Mutations in a minibinder against SecB

SecB is a bacterial chaperone that keeps newly made proteins unfolded until they are exported.

Target sequence: MTNAPPPPQNPQPPQGQAPQQAPNAPLIMHGQYIKDMSFENPRAPQSLIEQTQPQLSLNVQVTNRQFDAKTFEVALSIEANAKTPKDEPLFMLELVYAGTVSIGEVPQEAYGPLLFIETPRLLFPFARAVVANATREAGFPPLNIAPVDFVALYRQQLEANGGKMPGIAGGPVGHA

Starting sequence of the 66-residue binder: GYAPPPYRFYPDGTVELTFRVEDEDGEPVEIELELSLEEAVELAERLAGLSPEEQLEVVREFKRRR

The site on SecB comprised a strand running from L27 to Q32, the loop before it (N24 to P26), and a neighboring helical surface from L114 to A129. All structures, and all gains or losses in binding, were computational estimates rather than measurements. Each trial mutated the parent, the best design up to that point, and was compared with it. The starting design had no reliably predicted position on the target.

Trial 1. Y2M/V41W changed a loop residue near the binder's N-terminus and a residue in its first helix, neither of which had assignable contacts. Predicted binding was reduced. The variant could not be placed reliably either, so no contacts explained the difference, and the starting design remained the parent.

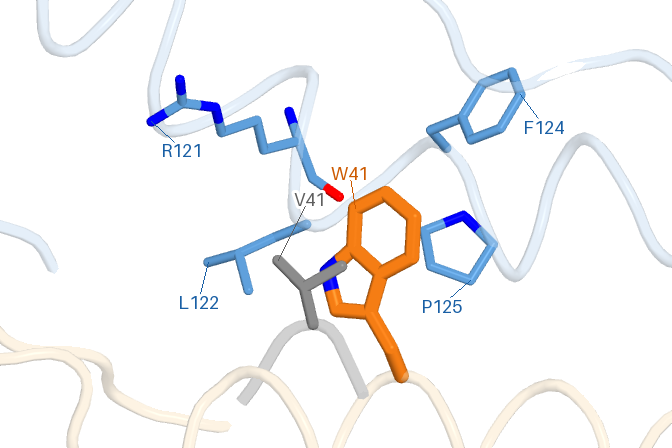
V41W near target R121, L122, F124 and P125, with the old side chain gray, the new one orange and target residues blue. Only one of the repeated predictions is pictured each time, with dashes for its possible hydrogen bonds; a bond that most other predictions lack is treated as absent in the text.

Trial 2. L37M replaced a branched side chain in the binder's first helix, again with no known contacts, by a longer, unbranched one. Computed binding went up sharply. The binder now had a defined position, with M37 against target E118, R121 and L122. Flexible methionine probably fitted between the leucine and the aliphatic stems of the charged residues better than its predecessor could. L37M was carried forward.

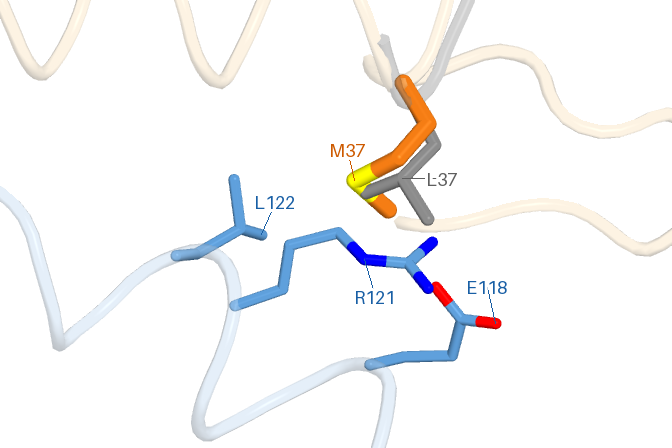
L37M with target E118, R121 and L122.

Trial 3. R8P/P11I altered the binder's first strand, where R8 lay against target A25 and I28, and the following loop, where P11 touched target P26. The pair was computed to be strongly unfavorable, and the binding mode became uncertain. Proline lacks an amide hydrogen and fits poorly within strands, making R8P a plausible cause, though P11I may have shared in the loss.

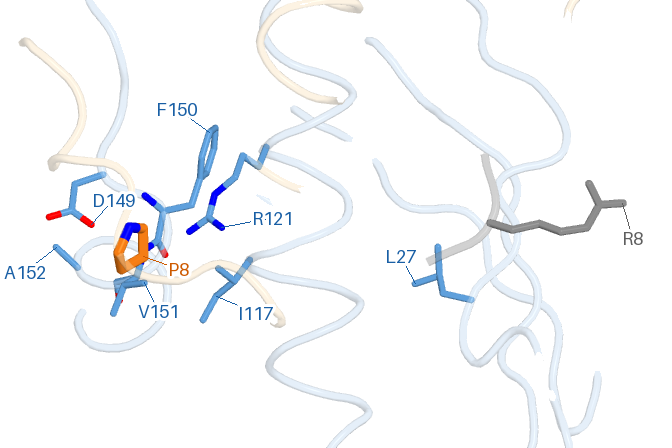
R8P, laid onto the parent's pose, with target residues including L27, I117, R121 and F150.

Trial 4. In Y10L/A48V, the binder's strand tyrosine had covered target N24, A25 and P26, while its loop alanine had rested on target F126. Predicted binding was greatly reduced, leaving no dependable model of the complex. Leucine may have been a poor substitute for a flat ring, or valine may have crowded F126.

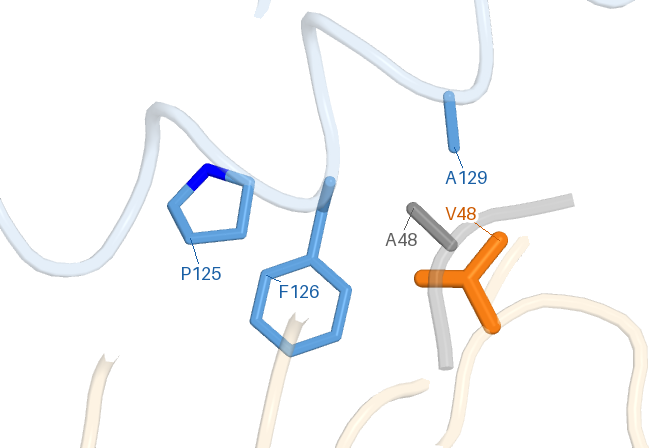
A48V with target P125, F126 and A129.

Trial 5. P11Y/A48M enlarged the binder loop residues that touched target P26 and F126, respectively. Computed binding fell steeply, and the binder could no longer be placed. These close contacts may have left little room for bulk, and removing the proline may also have loosened its loop.

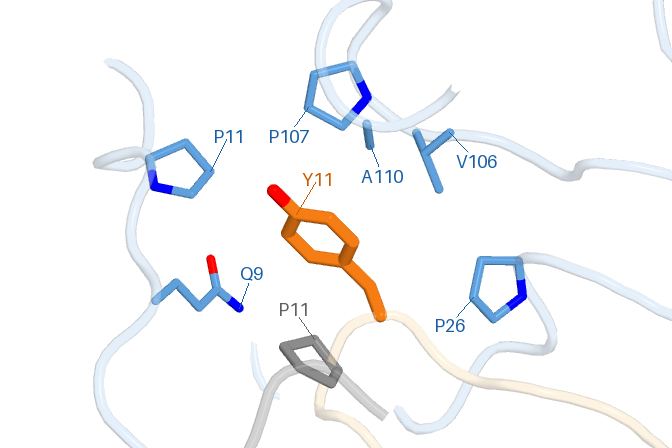
P11Y with target residues including P26, V106, P107 and A110.

Trial 6. Y10W/G49S enlarged the binder ring lying on target N24 to P26 and replaced a loop glycine that grazed target A129. The combination was computed to be unfavorable. W10 still met N24 and A25 but lost P26, while S49 remained at the fringe of the interface. The larger ring apparently matched the target loop less well, although a cost from replacing glycine could not be excluded.

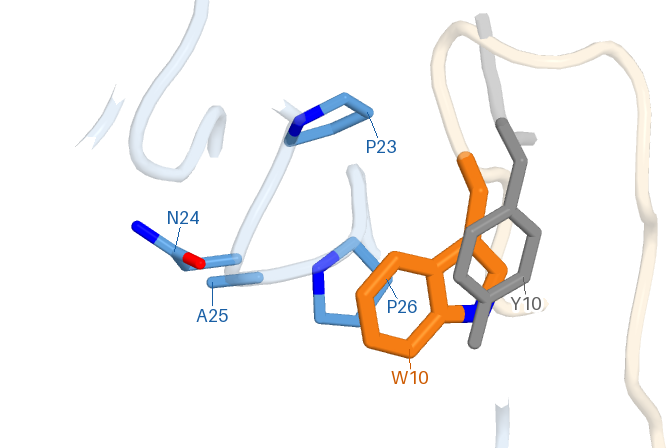
Y10W with target P23, N24, A25 and P26.

Trial 7. Y10E/E45P put a charge in place of the same tyrosine and changed a binder helix glutamate that touched target P125 and formed a salt bridge with target R128. Predicted binding was much reduced, and no clear binding mode survived. Either mutation could have been responsible: one removed an aromatic surface, and the other removed an ion pair while putting proline into a helix.

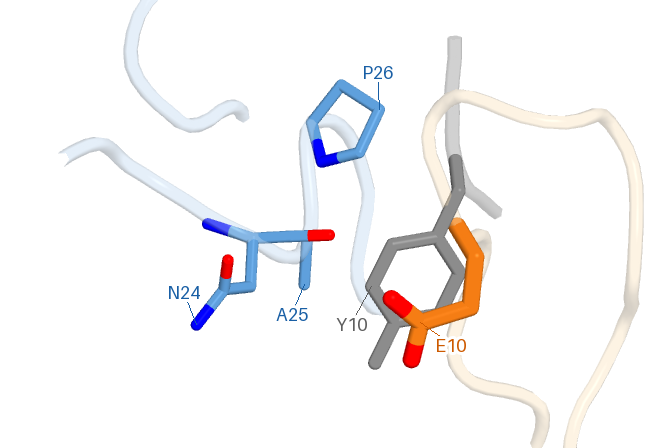
Y10E, laid onto the parent's pose, with target N24, A25 and P26.

Trial 8. P11I/E45P combined substitutions at the binder's contact with target P26 and its contact with target P125 and R128. Computed binding went down by a wide margin, and the binder's position was again uncertain. Helix distortion by proline was a reasonable explanation, but neither mutation was tested alone.

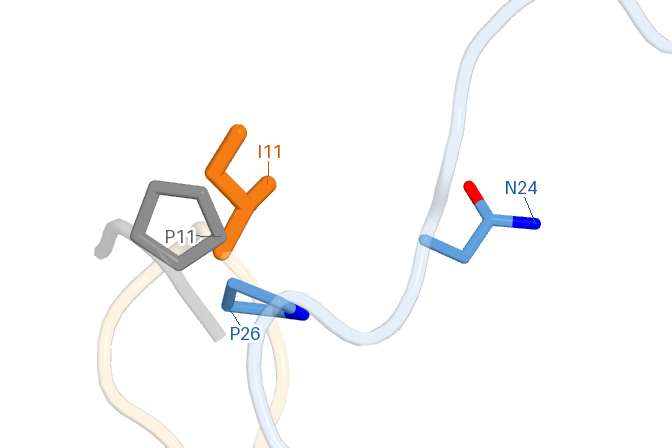
P11I, laid onto the parent's pose, with target N24 and P26.

Trial 9. R8L/V41E changed the binder arginine beside target A25 and I28 and the helix valine that leaned on target R121. The change was computed to be highly unfavorable, with no reliable placement. Although glutamate can pair with arginine, the valine probably supplied nonpolar packing that a charge could not replace. The loss of R8 may also have mattered.

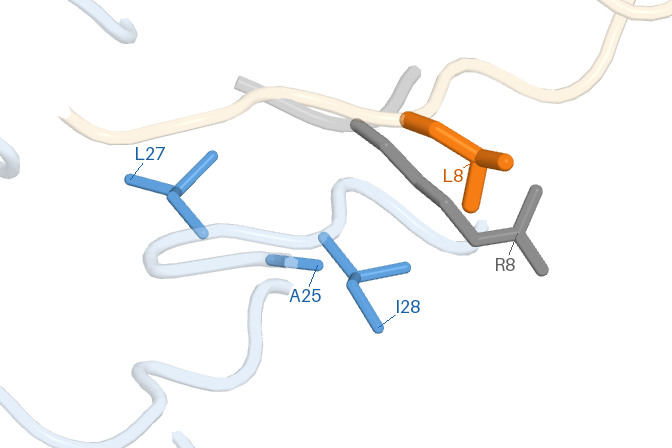
R8L, laid onto the parent's pose, with target A25, L27 and I28.

Trial 10. P4E/M37A replaced a binder loop proline touching target Q32 and F126 and shortened the methionine against target E118, R121 and L122. Predicted binding was reduced severely, and the defined binding mode disappeared. This was consistent with a need for reach at position 37, though P4E also removed a nonpolar surface.

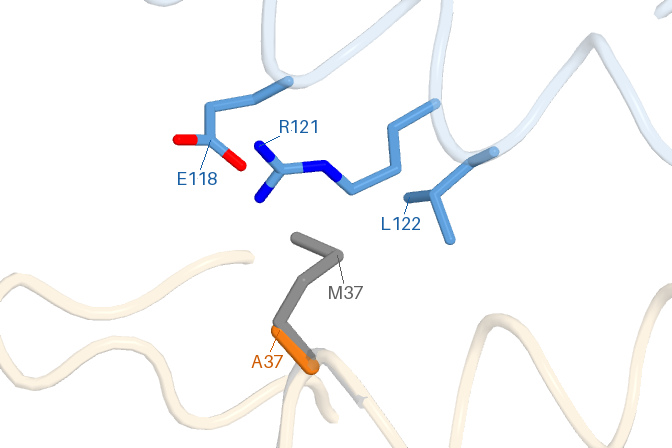
M37A, laid onto the parent's pose, with target E118, R121 and L122.

Trial 11. F9Y/E38D added a hydroxyl to a binder strand residue and shortened an acidic side chain in the helix. F9 had made a backbone hydrogen bond with target L27 and packed against L27, L114 and E118, whereas E38 had no persistent contact. Predicted binding was improved. Y9 kept the backbone bond, packed against target L27 and L122, and hydrogen-bonded to T119, while D38 formed a salt bridge with target R121. Either new polar interaction could have supplied the gain, and both mutations entered the parent.

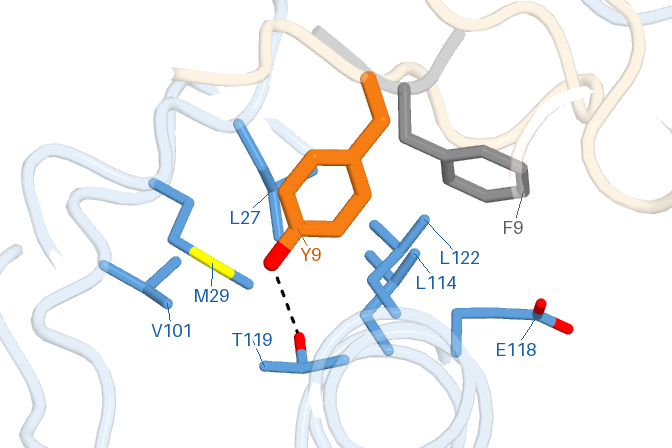
F9Y with target residues including L27, L114, E118, T119 and L122.

Trial 12. Y10E was tested alone, replacing the binder ring that covered target N24, A25 and P26. Computed binding dropped sharply. E10 only brushed N24 and P26, and nearby contacts shifted: binder R8 moved from target P26 to A25, binder P11 met P26, and binder Y9 touched target E118 but lost its hydrogen bond to T119. The tyrosine at position 10 thus mattered in its own right, probably because its ring both covered the loop and steadied the strand.

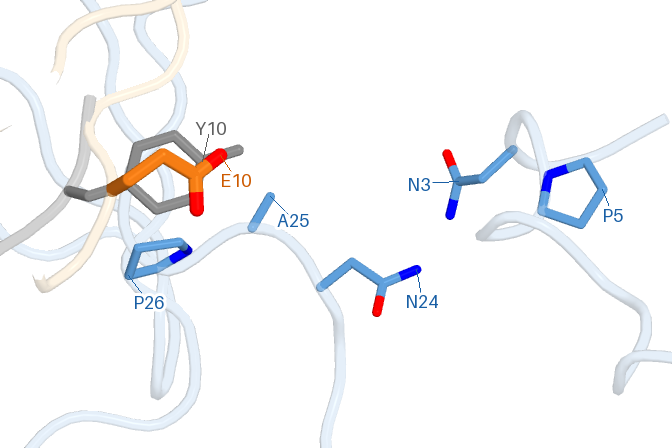
Y10E with target residues including N24, A25 and P26.

Trial 13. R8W/Y9Q changed adjacent binder strand residues. R8 had touched target P26, and Y9 had packed against target L27 and L122, with hydrogen bonds to the L27 backbone and T119. The pair was computed to be very unfavorable, and the complex became ill-defined. Glutamine can form hydrogen bonds but probably could not replace the ring's packing, and the bulky tryptophan may have added to the loss.

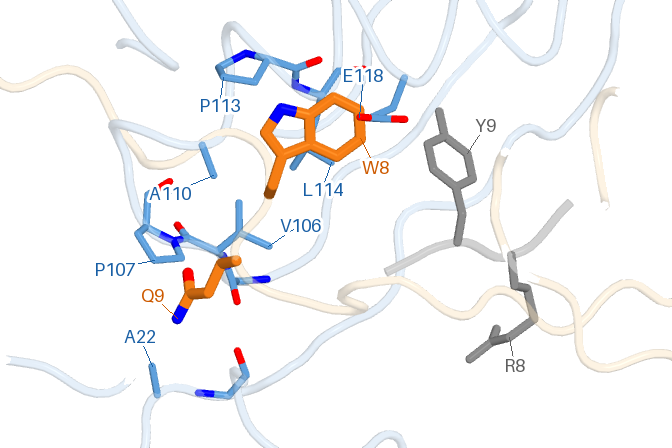
R8W/Y9Q, laid onto the parent's pose, with target residues including P23, V106, L114 and E118.

Trial 14. P5F/P6T replaced consecutive prolines at the start of the binder's strand. P5 had only grazed target Q32 and F126, and P6 had grazed target M29. Computed binding went up. F5 packed against F126, while T6 touched M29 and H30 only lightly. Binder L47 also reached F126, as binder P4 lost its hold on Q32 and F126. Aromatic packing likely helped, though removing prolines may also have relaxed the strand. Both mutations were retained.

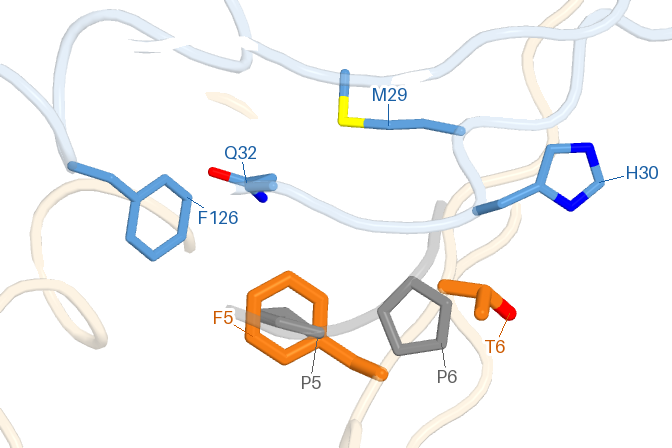
P5F/P6T with target M29, H30, Q32 and F126.

Trial 15. Y9F/M37A removed the binder hydroxyl at target T119 and trimmed the methionine lying on target E118, R121 and L122. Predicted binding was greatly reduced. F9 kept its backbone bond to target L27 and packed against L27, E118 and L122, but lost T119. A37 made no lasting contact, and binder Y10 slipped off target P26. New contacts from binder R8 to target I28 and binder A48 to target P125 did not compensate. Given trial 2, the methionine was probably the larger loss, although the mutations were not separated.

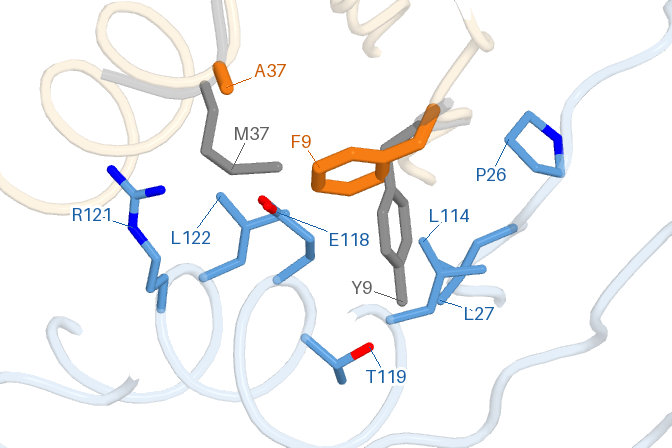
Y9F/M37A with target residues including L27, E118, T119, R121 and L122.

Trial 16. Y7M/Y10R replaced tyrosines in the binder's strand. Y7 had made a backbone hydrogen bond with target M29 and packed against M29 and L122, and Y10 had covered target N24 to P26. Computed binding went down steeply. M7 preserved the contacts of Y7, but R10 merely skimmed N24 and P26. Binder R8 gained target I28, and binder Y9 shifted from target T119 and L122 to L114. The resemblance to trial 12 pointed to position 10, without clearing Y7M.

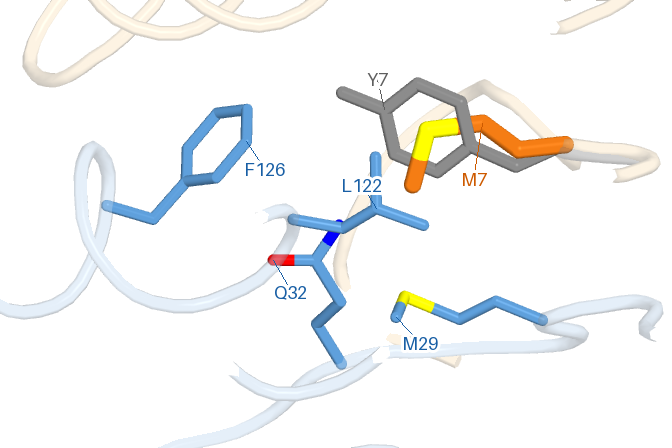
Y7M with target M29, Q32, L122 and F126.

The best design was that of trial 14, carrying P5F/P6T/F9Y/L37M/E38D. Its interface was modelled with confidence, and its predicted binding was greatly improved over the start.

Final sequence: GYAPFTYRYYPDGTVELTFRVEDEDGEPVEIELELSMDEAVELAERLAGLSPEEQLEVVREFKRRR

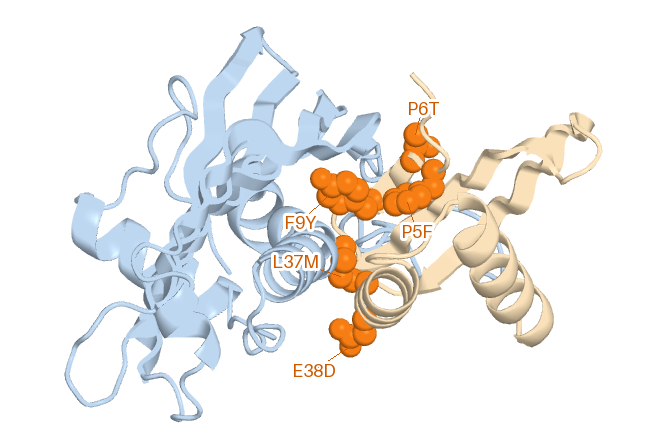
The final complex, with the target pale blue, the binder pale orange and side chains that differ from the start as orange spheres.

The predictions favored a binder that paired a strand with the SecB strand and laid a helix against the adjacent helical surface. Binder Y7 and Y9 made the backbone hydrogen bonds to target M29 and L27, and both packed against target L122. Tyrosine at position 9 also offered a hydrogen bond to target T119. At position 10, tyrosine on the target's N24 to P26 loop was preferred in every comparison, with binder R8 also touching P26.

On the binder's helix, the clearest preference was a long, flexible, nonpolar side chain at position 37, where methionine met target E118, R121 and L122. Beside it, the favored design presented a short acid (D38) and a small hydrophobic residue (V41) to target R121. Binder A44 and E45 rested on target P125, while F5, A44, L47 and A48 surrounded target F126 with aromatic and aliphatic surfaces.

The predictions argued most directly against glutamate at binder position 10 and leucine at 37. On the weaker evidence of paired mutations, they also disfavored other replacements of Y10, alanine at 37, loss of the ring at 9, a charge at 41, larger residues at 48, replacement of R8 or P11, and new prolines within the binding strand or helix.